Redesigning a minibinder against an EthD domain-containing protein

The target is an EthD domain-containing protein from Alphaproteobacteria: MIKVISMLKRRADITHQHFSDYWYNIHAPLGNRIAPADALSARYVQNHALTMKGGGEAPYDAVAELYFEDMAAMKRWTDWYHSEAGKPLRDDELNFMDVSQRVIVVTDERVMRDNLTERLAALKGASK

The starting binder has 79 residues: DRSRFSTEEAWSRYFGDADPEYFRRMVRGFRKLLAALAKELREAGGDREARAEIRREMRAIRANFRDFIEAYLEKLRSQ

Co-folded model of the target and the binder:
């Protein structure tokens, strides 16, 4: 399993909130519809930076996570994304992000502990 | 597991101050998204299940687009 992690920065002329709204409501749904089904990642996760008390502006506005079964699956995505067919998605990035600041890391995910689902279920039951 | 587009609280947080350029950008985005789905609908031909799925998504996007516009207009009235 391959995870592609991307750090994204907003355009200088918009707020973090405007970046988050466009990415979540417009850009990601657009990509999900125009990309071929066999090029899409198996899982796509958006992480929106939180405003922390006493902190300055975060170095990035978001972290995107794309999950692929293997390198061949990742290659189908990157080949489409860089092709002429992917141009509408690349162009749409200019509506909300500074593409010059994007950082991409291709990773091998290694889970060292996973109690999240159980602990969220316990929290939900306790609030009743 | 609610629609990510339907909560009034989410839109209130995202609008902050009324911003006409942000509004125009979001409107263009919604229109582009609907155009992409309209293209898919034309290309689905006689595939009834694919067409039904595309139509459901277009309805959801149009509802979210309406909610976005109403949230923006409400922000204008409150300023």
């Amino acid at each position: 399993m391959i995870k592609v992690i991307s750090m994204l920065k907003r355009r200088a002329d918009i707020t973090h909130q405007h970046f988050s709204d466009y990415w979540y409501n417009i850009h990601a749904p657009l990509g999900n519809r125009i990309a071929p089904a066999d090029a899409l990642s198996a899982r796509y996760v958006q992480n929106h930076a939180l405003t922390m008390k006493g902190g300055g502006e975060a170095p990035y506005d978001a972290v995107a996570e794309l999950y692929f079964e293997d390198m061949a699956a990742m290659k189908r995505w990157t080949d489409w994304y860089h092709s002429e067919a992917g141009k509408p998605l690349r162009d749409d990035e200019l509506n909300f992000m500074d593409v010059s600041q994007r950082v991409i890391v291709v990773t091998d995910e290694r889970v060292m502990r996973d109690n999240l689902t159980e602990r969220l279920a316990a929290l939900k039951g306790a609030s009743k | 597991d609610r629609s990510r587009f339907s909560t009034e609280e989410a839109w209130s947080r995202y609008f902050g101050d009324a911003d006409p350029e942000y509004f125009r950008r979001m409107v263009r985005g919604f229109r582009k998204l609907l155009a992409a789905l309209a293209k898919e609908l034309r290309e689905a031909g006689g595939d009834r299940e694919a067409r039904a799925e595309i139509r459901r998504e277009m309805r959801a996007i149009r509802a979210n687009f309406r909610d976005f516009i109403e949230a923006y207009l409400e922000k204008l009235r409150s300023q």

The site on the target is mostly helical. It runs from the polar Gln17, His18, Asp21 and Asn25, across a hydrophobic strip of Tyr22, Ile26, Pro29 and Leu30, to Arg33, with Asp92 and Asn95 alongside. The second of the binder's three helices covers much of it. Every structure here is predicted, and every binding outcome is inferred from those structures rather than measured.

Replacements are always in the binder, and each design is built from and compared with the best one so far, called the parent.

Is predicted binding diminished in the Tyr22→Phe design?

Result: No, it is enhanced, and this design becomes the parent. Binder Tyr22 lies against target His18 and Asp21 and hydrogen-bonds to the latter. Phenylalanine keeps only the His18 contact, which suggests that the ring matters here and the hydroxyl is dispensable.

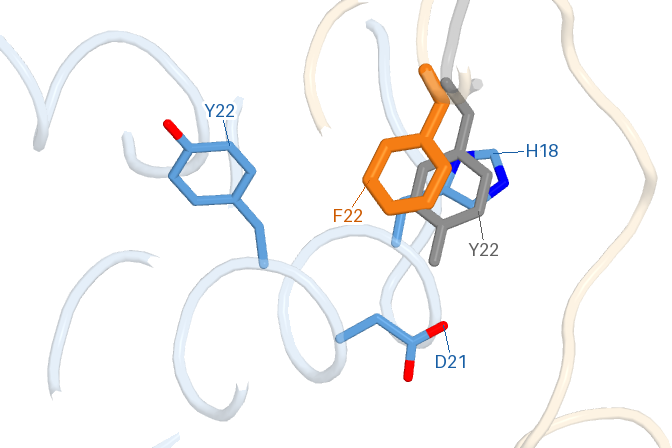
Binder Tyr22→Phe beside target His18, Asp21 and Tyr22, with the old side chain gray, the new one orange and target residues blue. These views use one predicted model apiece and draw its polar contacts as dashes; the discussion ignores those that don't recur across predictions.

Do Tyr14→Arg and Phe65→Leu tend to improve or spoil binding?

Result: They greatly improve predicted binding, and both are carried forward. In a binder loop, Tyr14 only grazes target Gln17 and Asp21, whereas arginine rests on Gln17 and forms a salt bridge with Asp21. Binder Phe30 also gains contact with target Asn25. The charge pair is a plausible cause, though Leu65, off the interface in helix 3, may contribute.

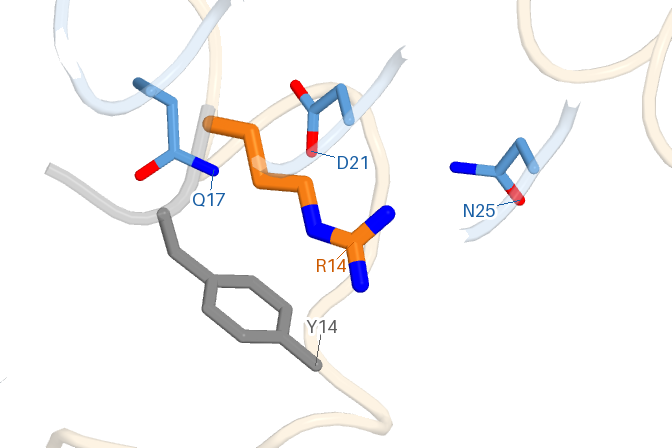
Tyr14→Arg with target Gln17, Asp21 and Asn25.

Would Arg4→Tyr with Arg14→His count as affinity-maturing?

Result: No, predicted affinity erodes, and the parent stays. Binder loop residue 4, previously unengaged, now meets target Tyr24 and Asn25, and both new side chains hydrogen-bond to target Asp21. However, the salt bridge disappears, binder Trp11 leaves Asp21 and Asn25, and binder Phe30 leaves Asn25. The new bonds seem a poor exchange.

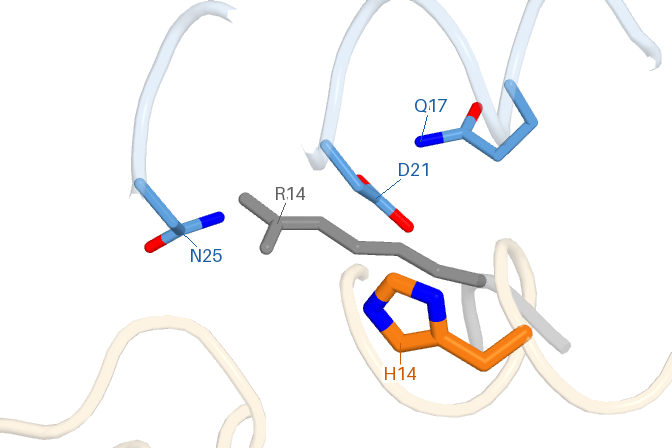
Arg14→His with target Gln17, Asp21 and Asn25.

Tighter or looser binding after Glu40→Arg and Asn64→Glu?

Result: Looser, by prediction, so neither is kept. In helix 2, the salt bridge from Glu40 to target Arg33 gives way to two neighbouring positive charges. In helix 3, residue 64 loses its hydrogen bond to target Asn25. Either change could be responsible.

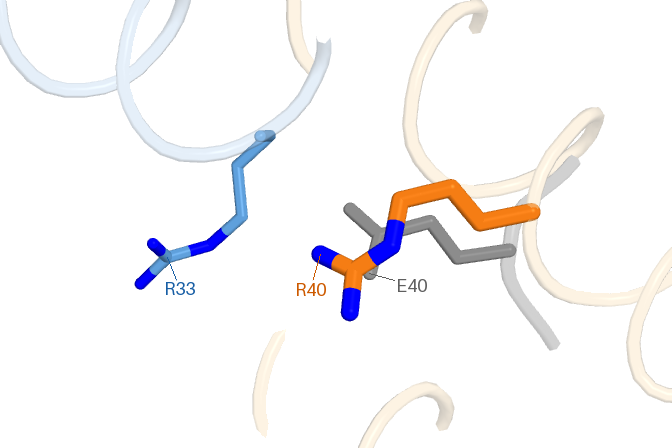
Glu40→Arg with target Arg33.

Do Asp1→Met and Phe15→Ser strengthen or weaken the complex?

Result: They strengthen the modelled complex, and both join the parent. Neither loop position holds a lasting contact with the target before or after, so the contacts do not explain the gain.

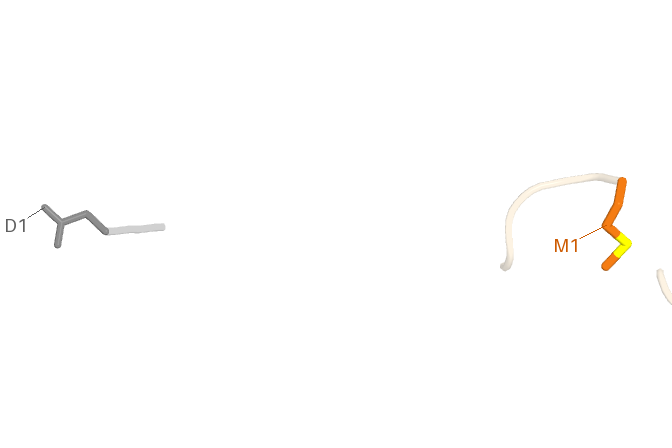
Asp1→Met, with the old binder laid onto the new pose and no target residue close enough to draw.

Would Ser3→Leu and Phe68→Tyr help or hurt the interaction?

Result: Neither, really, in the prediction, and the parent stands. Both positions, in a loop and helix 3 respectively, stay off the interface. Contacts appear elsewhere, including a salt bridge from binder Glu57 to target Arg33, without evident benefit.

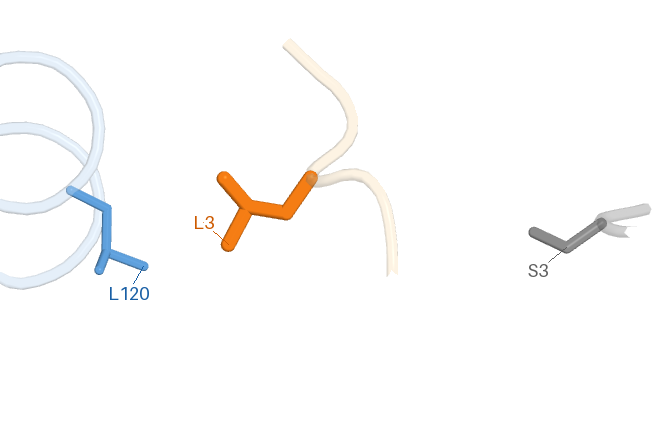
Ser3→Leu with target Leu120, the old binder laid onto the new pose.

Is binding diminished in the design with Ser6→Tyr and Glu53→Ala?

Result: Yes, predicted binding is sharply diminished, and both are dropped. Loop residue Ser6 brushes target Asn25, but tyrosine settles on target Leu50 in a shifted pose. Binder Phe5 picks up target Met52 and Lys53, while binder Trp11 and Arg14 lose contacts at the original site. Binder residue 53, in helix 3, engages the target in neither form. The new contacts may compete with the old ones.

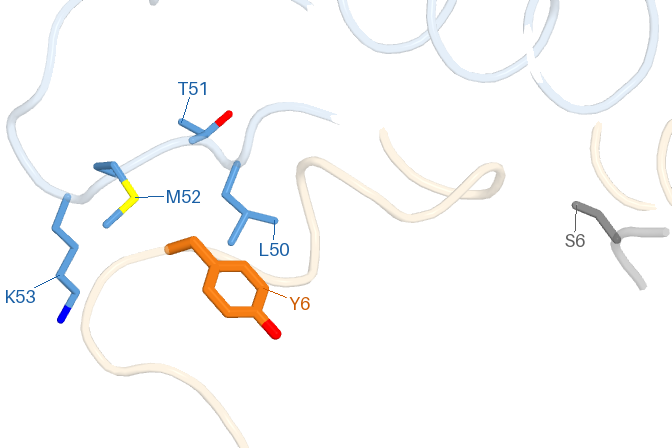
Ser6→Tyr with target Leu50, Thr51, Met52 and Lys53, the old binder laid onto the new pose.

Are Asp67→Leu and Ser78→Ala likely to improve or spoil binding?

Result: They seem to do neither to computed binding, and are not kept. This fits two helix 3 positions that make no consistent target contact in either design.

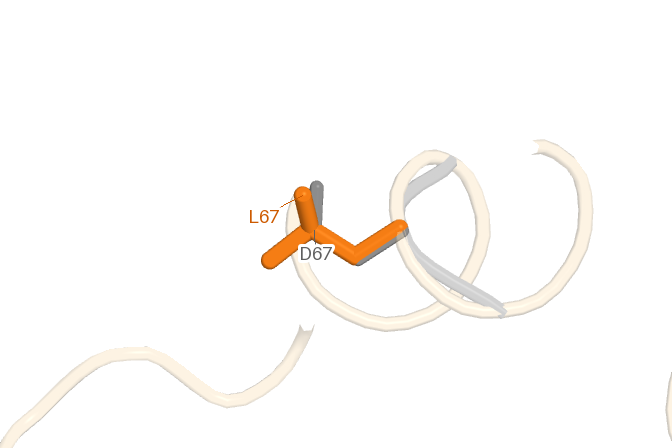
Asp67→Leu, with no target residue near enough to show.

Would Arg25→Tyr with Met26→Thr be considered affinity-maturing?

Result: No, expected affinity erodes severely, and the parent remains. In the parent's helix 2, Arg25 lies against target Tyr22 and Asn95, despite the like charge of target Arg11 nearby, and Met26 spans target Asp21, Tyr22 and Ile26. The new design cannot be placed reliably. Short, branched threonine probably fills less space and suits a helix less well, but the two effects cannot be separated.

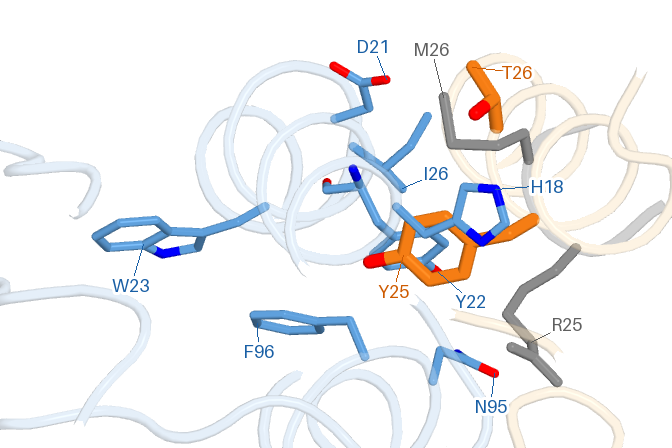
Arg25→Tyr and Met26→Thr laid onto the parent's pose, with target residues including Asp21, Tyr22, Ile26 and Asn95.

Tighter or looser after Arg4→Glu and Phe30→Tyr?

Result: Much looser in the model, so both are discarded. Residue 4 trades a faint contact with target Tyr24 for one with target Lys53. In helix 2, Phe30 sits on target Ile26, and tyrosine reaches target Asn25 as well. The binder moves, its Trp11 leaves target Asp21 and Asn25, and its Asn64 loses the hydrogen bond to Asn25.

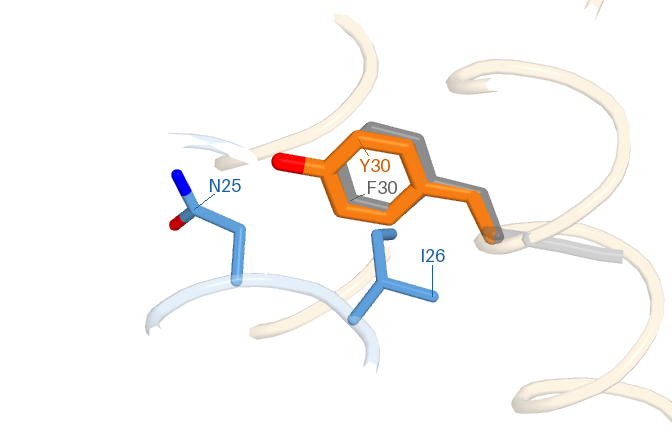
Phe30→Tyr with target Asn25 and Ile26.

Does Phe22→Thr strengthen or weaken the complex?

Result: It greatly weakens the predicted complex, so Phe22 stays. Without the ring that rests on target His18, no dependable pose emerges. Tyrosine and phenylalanine both supply that contact, so this helix 2 position appears to need a broad aromatic face.

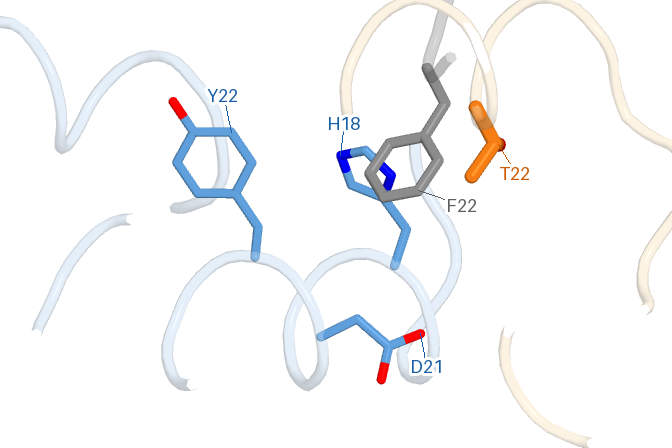
Phe22→Thr with target His18, Asp21 and Tyr22.

Would Phe5→Val and Phe30→Tyr help or hurt?

Result: They hurt the modelled interaction and are set aside. Valine gives up the loop's light contacts with target Tyr24, Asn25 and Pro29. Tyr30 again meets target Asn25 and Ile26, and binder Trp11 and Asn64 again lose their contacts, which casts suspicion on the shared replacement.

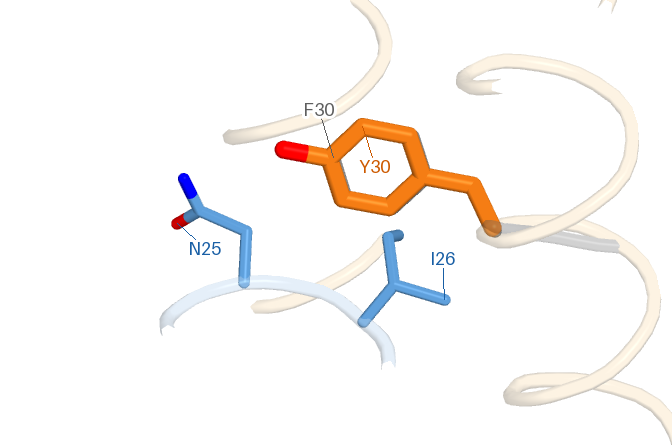
Phe30→Tyr beside target Asn25 and Ile26.

Is binding diminished by Ser6→Tyr alone?

Result: Yes, predicted binding is diminished, and Ser6 is retained. Serine's marginal contact with target Asn25 goes, and tyrosine finds no stable partner, though so small a change explains little. The decline is milder than with Glu53→Ala included, hinting that both replacements matter in that design.

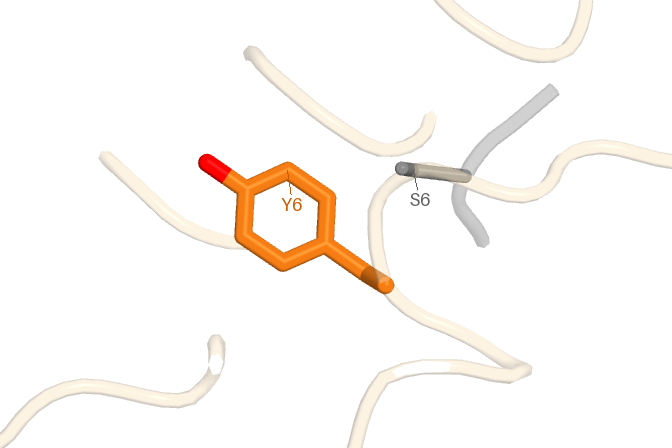
Ser6→Tyr, with the old binder laid onto the new pose and no target residue within drawing range.

Does Phe30→Tyr on its own tend to improve or spoil binding?

Result: It badly spoils predicted binding and is rejected. The ring still meets target Ile26, but the binder shifts, losing its Trp11 contacts and the salt bridge from Arg14 to target Asp21. One added hydroxyl is enough, perhaps because this spot lacks room for a polar tip.

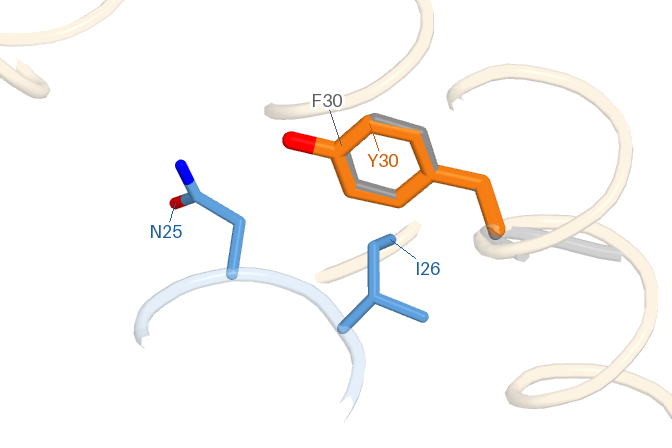
The single replacement Phe30→Tyr with target Asn25 and Ile26.

Would Arg4→Glu with Ser12→Lys mature affinity?

Result: No, computed affinity stays flat, and the parent is unchanged. Residue 4 loses only a glancing contact with target Tyr24, and residue 12, in helix 1, stays off the interface. This suggests that Arg4→Glu is the lesser factor in its earlier pairing with Phe30→Tyr.

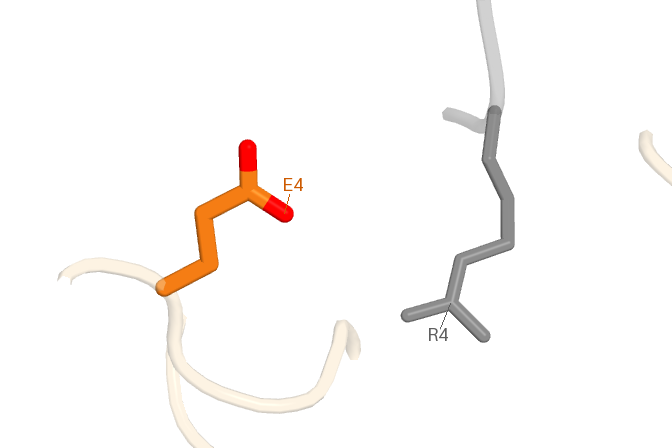
Arg4→Glu, with the old binder laid onto the new pose and no target residue close enough to appear.

Tighter or looser binding after Arg14→Tyr and Glu57→Trp?

Result: Far looser, as predicted, with no trustworthy pose, and neither is adopted. Tyrosine cannot make arginine's salt bridge to target Asp21, and bulky tryptophan replaces a helix 3 glutamate that skims target Arg33. The starting binder docks with Tyr14, so that replacement alone may not explain the collapse.

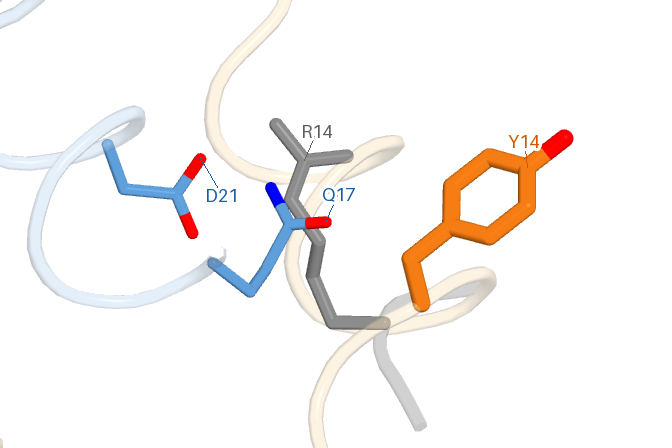
Arg14→Tyr laid onto the parent's pose, with target Gln17 and Asp21.

Does Lys32→Met strengthen or weaken the complex?

Result: It weakens the computed complex, so Lys32 stays. From helix 2, both side chains lie against target Leu30, but only lysine pairs with target Asp92. The missing salt bridge is the likely cost, even though binder Leu33 gains contact with target Ile26.

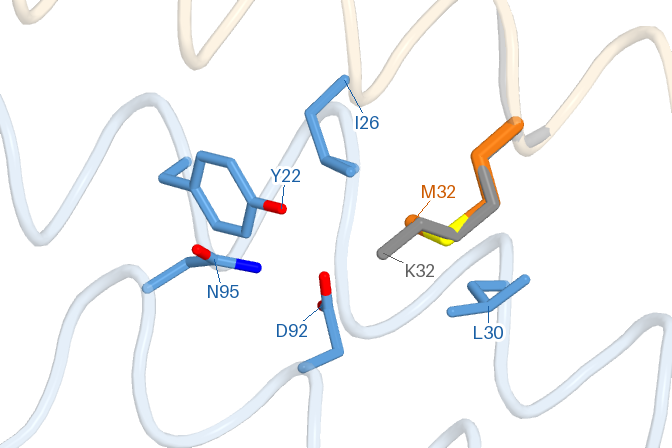
Lys32→Met with target Tyr22, Ile26, Leu30, Asp92 and Asn95.

Would Gly29→Ala and Leu37→Phe help or hurt the interaction?

Result: They are predicted to hurt it greatly and are not kept. Alanine presses on target Tyr22 and Ile26, which glycine hardly reaches, and phenylalanine adds target Pro29 to leucine's contact with target Arg33. The pose changes, and although other contacts form, binder Trp11 and Asp19 lose theirs. Extra bulk on helix 2 may lever the binder out of position.

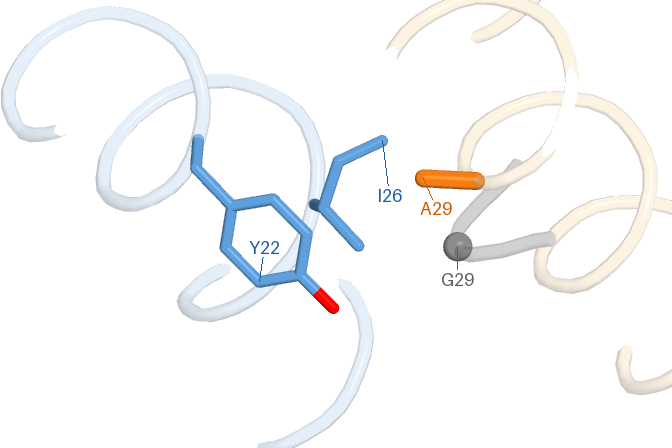
Gly29→Ala with target Tyr22 and Ile26.

The best design overall carries Asp1→Met, Tyr14→Arg, Phe15→Ser, Tyr22→Phe and Phe65→Leu. Its interface is modelled with confidence, and its predicted binding is far better than that of the starting binder.

Its sequence is: MRSRFSTEEAWSRRSGDADPEFFRRMVRGFRKLLAALAKELREAGGDREARAEIRREMRAIRANLRDFIEAYLEKLRSQ

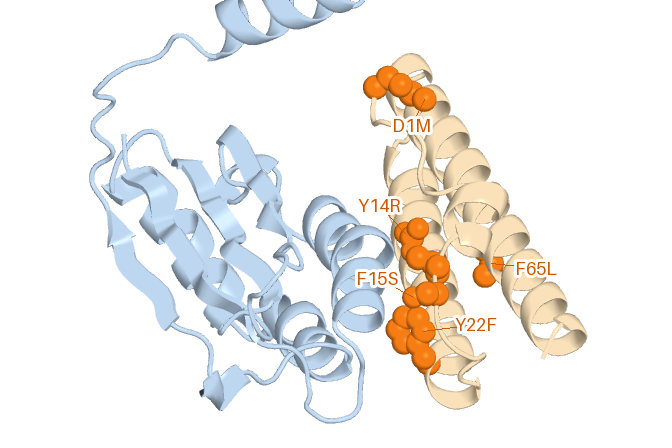
The whole final complex, with the target pale blue, the binder pale orange and side chains that differ from the start as orange spheres.

For this target, the predictions favor a helix with a closely fitted hydrophobic face: Phe22 on target His18, Phe30 on target Ile26, and Met26 and Leu33 along the hydrophobic strip. Phenylalanine is preferred to tyrosine at both aromatic positions. Around that face they favor complementary charges, with Arg14 at target Asp21, Lys32 at target Asp92 and Glu40 at target Arg33, although only Lys32 is tested alone. They also favor keeping binder Trp11 and Asn64 against target Asn25, contacts that repeatedly vanish in poorer designs.

The predictions argue against removing the ring at binder position 22, placing tyrosine at 6 or 30, and breaking the salt bridges. On the weaker evidence of paired replacements, they also discourage disturbing Arg25 and Met26 or enlarging Gly29 and Leu37. New contacts that come with a displaced binder do not appear to repay the ones they cost.